The target is a site-specific integrase from Chitinibacteraceae, or possibly one domain of it. The site combines loops with residues from helices, and the binder is a nanobody (VHH).

Target sequence: MNRDLTEDELRRLFKCLKNHRADPLARRDLAVYQFLNETGLRINEFAQTTKGDARQWIQNARLFIAASRRKGVRTQAGRIERRDHSYLLNQTASNALRELLTLNEQQMRSQGDLWDDDCPLVVAKTGAALSVRSYQARLQGWANQAGLPAGISPHCFRHTVAQRTRRQTVASDPFLQVAYKLGQSARASAMLYSKPSRQELEAEAERLEGHRGGRTPKREFLRGMHA

Starting nanobody: QVQLVESGGGSAQPGGSLRLSCAVSGSIFSLRELGWFRQAPGKQRELVARINKRRDKTNYADSVKGRFTISRDNGWNTVYLQSNSLKPEDSAVYYCNVLAKTAGSRLYESYWGQGTQVTVSS

Predicted starting complex, target first:
Amino acid sequence: MNRDLTEDELRRLFKCLKNHRADPLARRDLAVYQFLNETGLRINEFAQTTKGDARQWIQNARLFIAASRRKGVRTQAGRIERRDHSYLLNQTASNALRELLTLNEQQMRSQGDLWDDDCPLVVAKTGAALSVRSYQARLQGWANQAGLPAGISPHCFRHTVAQRTRRQTVASDPFLQVAYKLGQSARASAMLYSKPSRQELEAEAERLEGHRGGRTPKREFLRGMHA
Amino acid sequence: QVQLVESGGGSAQPGGSLRLSCAVSGSIFSLRELGWFRQAPGKQRELVARINKRRDKTNYADSVKGRFTISRDNGWNTVYLQSNSLKPEDSAVYYCNVLAKTAGSRLYESYWGQGTQVTVSS
């Protein structure tokens, strides 16, 4: 549940959805997962996104979620704070939003409705925003069909984005960079993503004990630790 | 805060008719759609009919076209479903649904009644 997705898991998931692209719901879900995989946006924040939001974000190449729409976070002083979240959109995220807008227009036209900016970007059959529970259930269904382990949730994309950003940034404080991208405190990012994986710890153990007993340490663990 | 109360359900013979009503009340800032859904045992809830307020346009499930007619009062406080030529396959719990926004809400939300049973003898 609270783990990142491997590149292989992402490829399997996306391939499964692409194989079903004749189904508009599969096209929709693919675009949602592509957007989450690029942005790490929380599913409850994404679920409240409107067509107007998407158009504005595409135009500005930047997502923006006002503090009033965000869950507060506890500070070191114990207070609850709410912050605006703003971050650049890359081309993949922008293209996912364009696909979602196209699918929304097709759905709303078939229902005889001409909503504009206040329409949810992703709608249920009733016209209301697709629920967080529905996003979770649909993703679990696609993950199962793609042969992925149980427990895949939309938050897995957020963890994936956090780890990708930590590994790829050249900034002097990787956890601040993660916090900036995800709209969270730098302390929260450090707490969640500073720990080595079990595999990294075992690789270091192998290096340490190999020095005494002739075993060769795993290089992947040491590469991650040299930074 | 938004309340929907269905009435008019019951038993009917094949070929018979029932008129369902749904009274809508509560603090509604903006109303978008009113309609009826139904759910038979072991099946998923499905759309029966709805009206889009802005366009005053109706939409019907294929299974009920020509037999069912959705309507509403001038104030949009009551929605009706005139269900004619009833068949045993129309037996289900019928739910009133409103897509509406309350004050301070960013998005339209779906509100549901408790449901009213319609039973058509086989």

Numbering runs sequentially along each chain and follows no antibody scheme. The site's helical positions are Ala47, Gln48, Asp53, Arg69 and Gln111, and its loop positions are Gly112 to Trp115, Asp118 and Lys125 to Ala129. Every structure and outcome here is computed, with no assay behind it. Each mutant is built on the best design so far, the incumbent, and compared with it.

The mutant p.Arg55Lys, in CDR2, comes out behind the starting design in the prediction. Arg55 rests against target Leu114, whereas the lysine version has no reliably predicted placement. Since the charge is kept, arginine's longer reach or flat guanidinium group may be what matters.

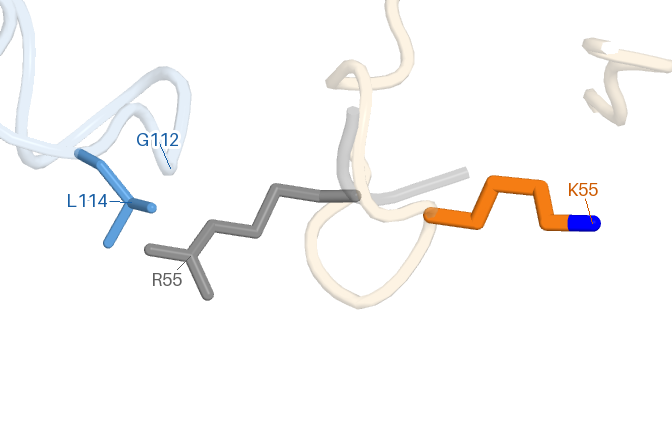
The p.Arg55Lys swap beside target Gly112 and Leu114, with the old side chain in gray, the new one in orange and target residues in blue. These views use one predicted model apiece and draw its polar contacts as dashes; a bond that most other predictions lack is treated as absent in the text.

Also in CDR2, p.Arg50Asn falls behind in the prediction. Arg50 hydrogen-bonds to the backbone of target Lys125, and with asparagine the docking becomes uncertain. Asparagine can donate hydrogen bonds too, but is probably too short to span this gap.

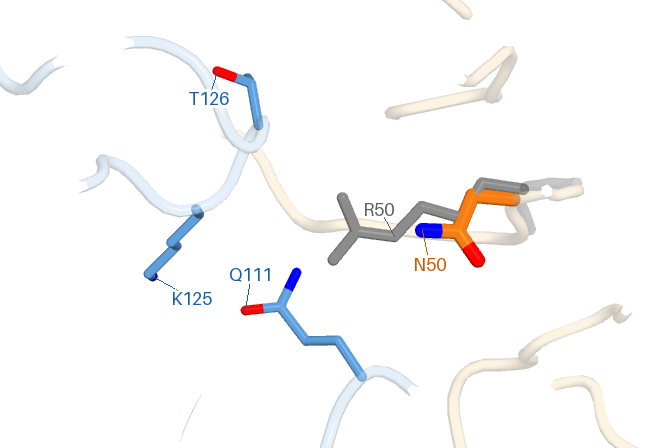
The p.Arg50Asn swap, laid onto the earlier design's pose, with target Gln111, Lys125 and Thr126.

The prediction puts the CDR3 swap p.Arg106Pro behind. Arg106 forms a salt bridge with target Asp53 and lies against target Arg69 despite their like charges. The mutant yields no dependable complex, plausibly because proline offers Asp53 no partner and also constrains the loop's backbone.

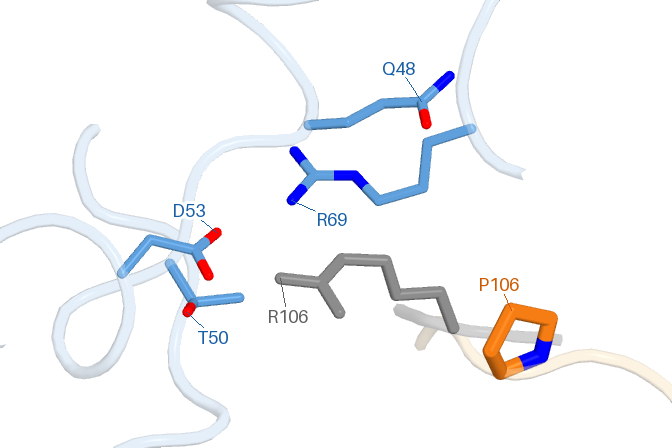
The p.Arg106Pro swap, overlaid on the earlier design's pose, with target Gln48, Thr50, Asp53 and Arg69.

In CDR1, p.Glu33Gln comes out far ahead in the prediction and becomes the incumbent. Glu33 holds a negative charge close to target Asp113, while glutamine only brushes Asp113 and Thr126. The two side chains are nearly the same shape, so the gain most likely comes from removing repulsion.

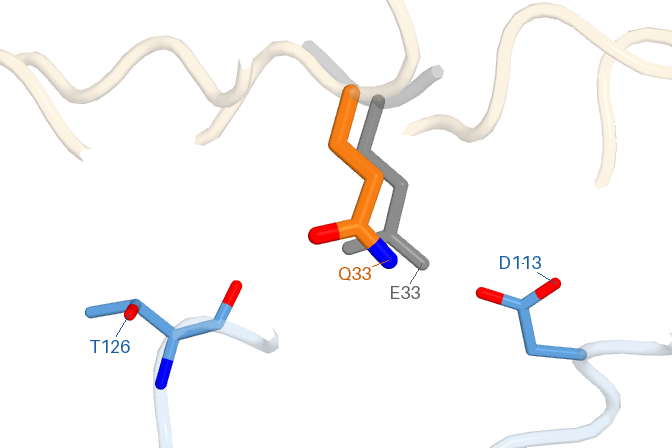
The p.Glu33Gln swap near target Asp113 and Thr126.

With p.Leu107Phe, in CDR3, the design lands far behind in the prediction. Leu107 sits against target Gln48, and the phenylalanine mutant cannot be placed with confidence. Both residues are hydrophobic, which suggests that the larger, rigid ring is a poor fit.

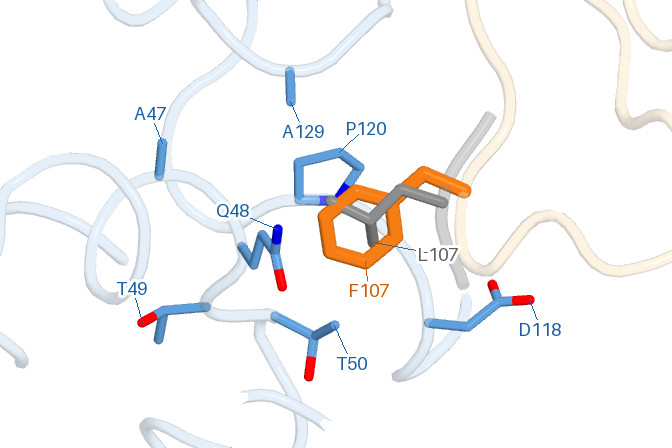
The p.Leu107Phe swap among target residues including Ala47, Gln48, Asp118 and Ala129.

The CDR2 swap p.Asn52Ile comes out ahead in the prediction and is carried forward. Asn52, hydrogen-bonded to target Asp113 in the starting design, only grazes Gln111 and Asp113 in the incumbent. Isoleucine packs against Asp113, and the binder's Gln33 gains a hydrogen bond to the backbone of target Thr126. The branched side chain may fill the space better and help settle its neighbours.

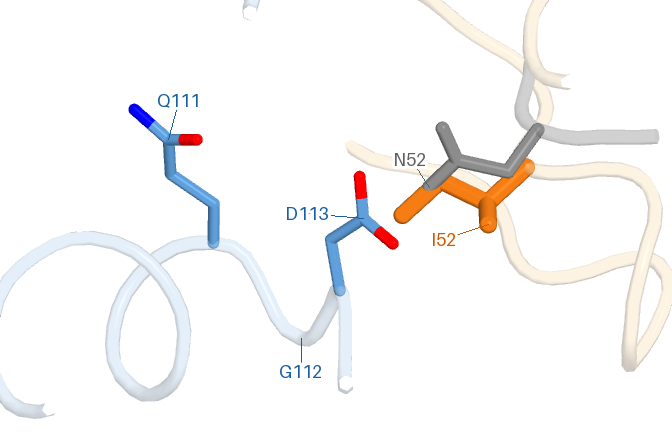
The p.Asn52Ile swap beside target Gln111, Gly112 and Asp113.

Reversing a CDR3 charge with p.Arg106Asp leaves the mutant far behind in the prediction. In this incumbent, Arg106 hydrogen-bonds to the backbone of target Gln48 as well as contacting Asp53 and Arg69. Aspartate keeps only a faint contact with Arg69. It could in principle pair with that arginine, but is probably too short and may be repelled by Asp53.

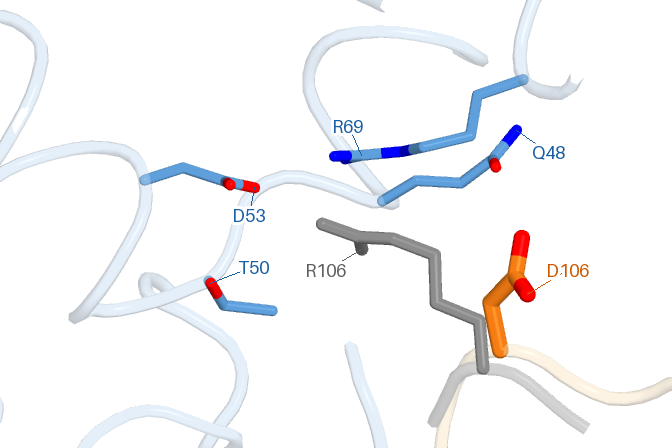
The p.Arg106Asp swap with target Gln48, Thr50, Asp53 and Arg69.

At the same position, p.Arg106Tyr comes out about level in the prediction, so the incumbent keeps arginine. The salt bridge and the bond to Gln48 go, but tyrosine packs against target Thr50 and Arg69 and hydrogen-bonds to Asp53 and Arg69. Positive charge thus seems dispensable if a large side chain with a polar tip supplies other contacts.

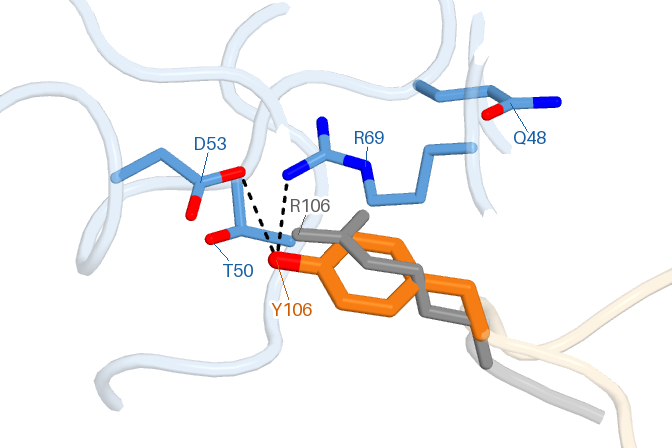
The p.Arg106Tyr swap with target Gln48, Thr50, Asp53 and Arg69.

The double mutant p.Arg32Ile + p.Arg106Tyr, spanning CDR1 and CDR3, drops far behind in the prediction. Arg32 makes a salt bridge with target Asp113 and leans on Trp115, and with both arginines replaced no trustworthy arrangement emerges. Because the tyrosine swap alone is level, the loss of Arg32 is the likely cause.

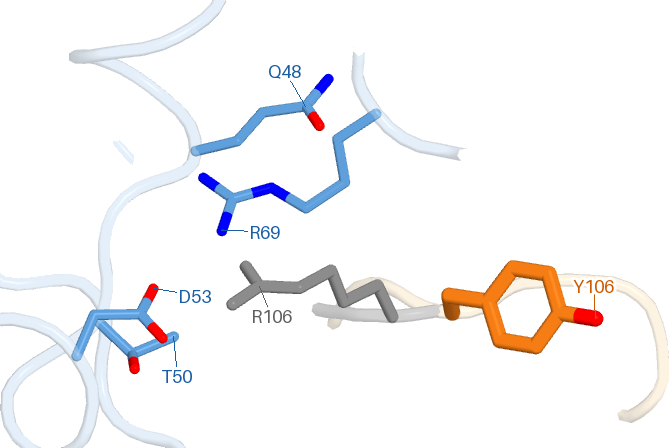
The p.Arg106Tyr swap of the double mutant, laid onto the earlier design's pose, with target Gln48, Thr50, Asp53 and Arg69.

Another pair, p.Asn59Gln + p.Arg106Gln, comes out far behind in the prediction. Asn59, in CDR2, lies against target Gln111 and hydrogen-bonds to its backbone, while Arg106 engages Gln48, Asp53 and Arg69. The mutant's placement is too uncertain to read contacts from, and neither swap is tested alone, so the loss cannot be assigned to either.

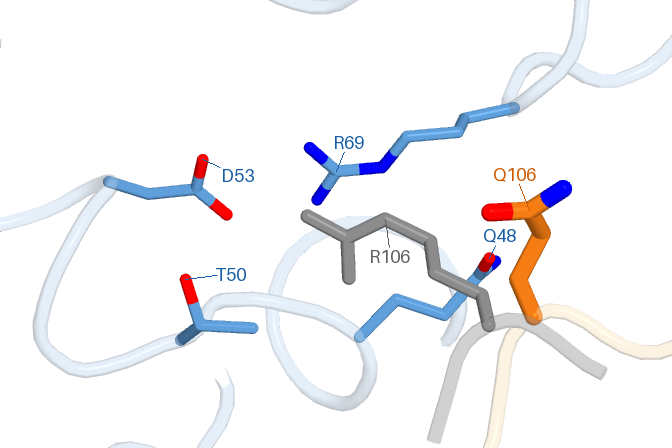
The p.Arg106Gln swap with target Gln48, Thr50, Asp53 and Arg69.

The prediction places p.Leu107Trp, in CDR3, far behind. Leucine's contact with target Gln48 gives way to a complex with no settled geometry. Together with the phenylalanine result, this suggests that the spot has little room for an aromatic ring.

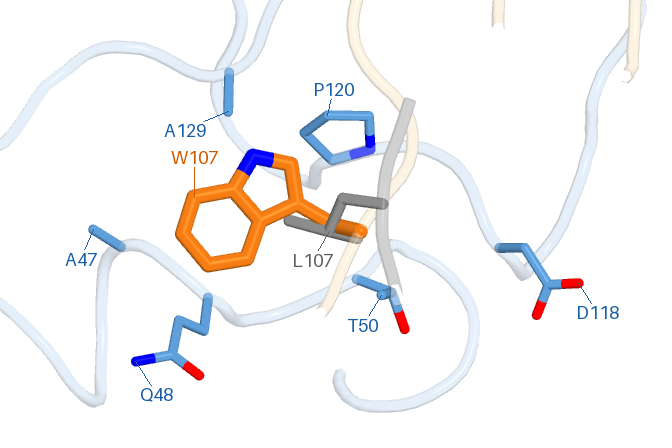
The p.Leu107Trp swap among target residues including Ala47, Gln48, Asp118 and Ala129.

Back in CDR1, p.Gln33His roughly ties in the prediction and is not adopted. Histidine keeps glutamine's hydrogen bond to the backbone of target Thr126, and adds packing and a hydrogen bond with Asp113. These extra contacts bring no clear gain, consistent with the main need here being to avoid negative charge.

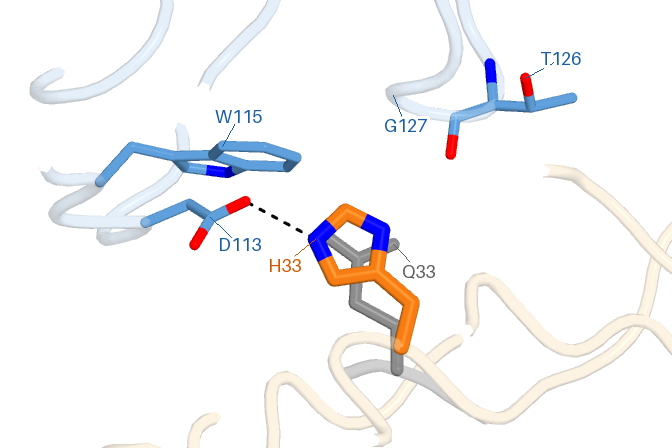
The p.Gln33His swap near target Asp113, Trp115, Thr126 and Gly127.

The CDR3 mutant p.Leu99Thr comes out behind in the prediction. Leucine nestles against target Trp115, Gly127 and Ala128. Threonine retains only the Ala128 packing and adds a hydrogen bond to the Thr126 backbone, which apparently does not repay the lost nonpolar contact.

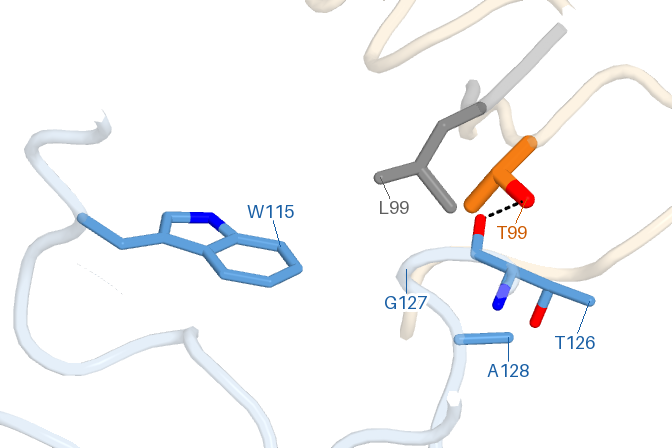
The p.Leu99Thr swap beside target Trp115, Thr126, Gly127 and Ala128.

Together, p.Lys57Thr + p.Ser105Gln come out ahead in the prediction, and both join the incumbent. In CDR2, Lys57 rests on target Gly112, whereas threonine merely skims Gln111 and Gly112. Position 105, in CDR3, has no consistent target contact before or after. The contacts do not explain the gain, and neither swap can be credited alone.

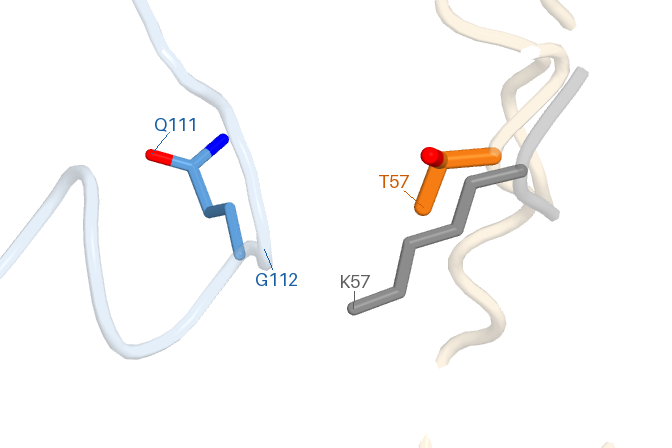
The p.Lys57Thr swap near target Gln111 and Gly112.

In CDR1, p.Arg32Met ends up far behind in the prediction. Methionine preserves the packing against target Trp115 but cannot form the salt bridge with Asp113, and the binder's Asn59 also loses its hydrogen bond to the Gln111 backbone. As the isoleucine double mutant suggests, nonpolar bulk seems unable to replace this charge.

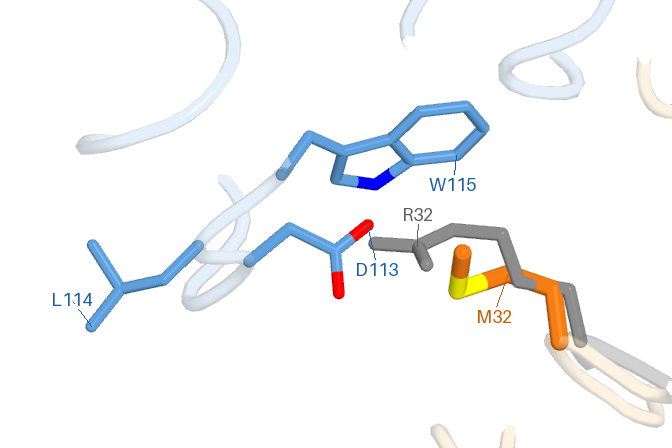
The p.Arg32Met swap beside target Asp113, Leu114 and Trp115.

The best design overall is p.Glu33Gln + p.Asn52Ile + p.Lys57Thr + p.Ser105Gln. It comes out far ahead of the start in the prediction, with a confidently modelled interface.

Final nanobody: QVQLVESGGGSAQPGGSLRLSCAVSGSIFSLRQLGWFRQAPGKQRELVARIIKRRDTTNYADSVKGRFTISRDNGWNTVYLQSNSLKPEDSAVYYCNVLAKTAGQRLYESYWGQGTQVTVSS

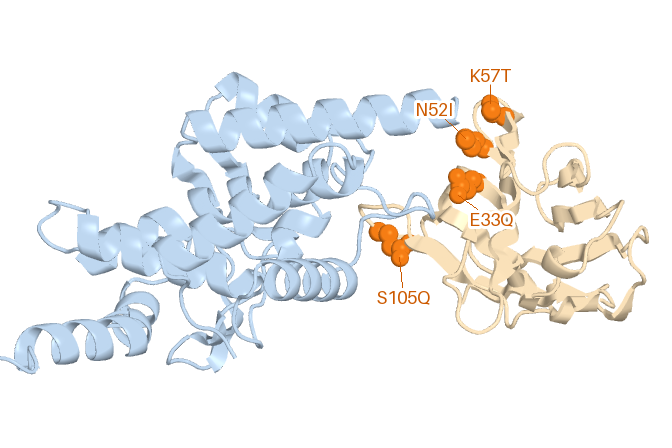
The whole final complex, with the target in pale blue, the binder in pale orange and the side chains that differ from the start as orange spheres.

The predictions favor a binder that complements target Asp113, with arginine at 32 for the salt bridge, an uncharged polar residue such as glutamine or histidine at 33, and isoleucine at 52 for packing. Along the target's loops, they favor long arginines at 50 and 55, reaching the Lys125 backbone and Leu114, and leucine at 99 against Trp115, Gly127 and Ala128. At the helices, they prefer leucine at 107 and a large side chain at 106 that can bond with Asp53, either arginine or tyrosine. The binder's Thr57 and Gln105 are supported only as a pair.

Other modelled contacts are not tested individually: binder Asn59 meets target Gln111, Lys101 pairs with target Asp118, Tyr108 lies on target Trp115, and Phe37, Ser110 and Trp112 gather around target Thr126. The changes to avoid, by these predictions, are acidic residues at 33 or 106, proline at 106, aromatic rings at 107, nonpolar replacements at 32, and shorter side chains at 50, 55 or 99.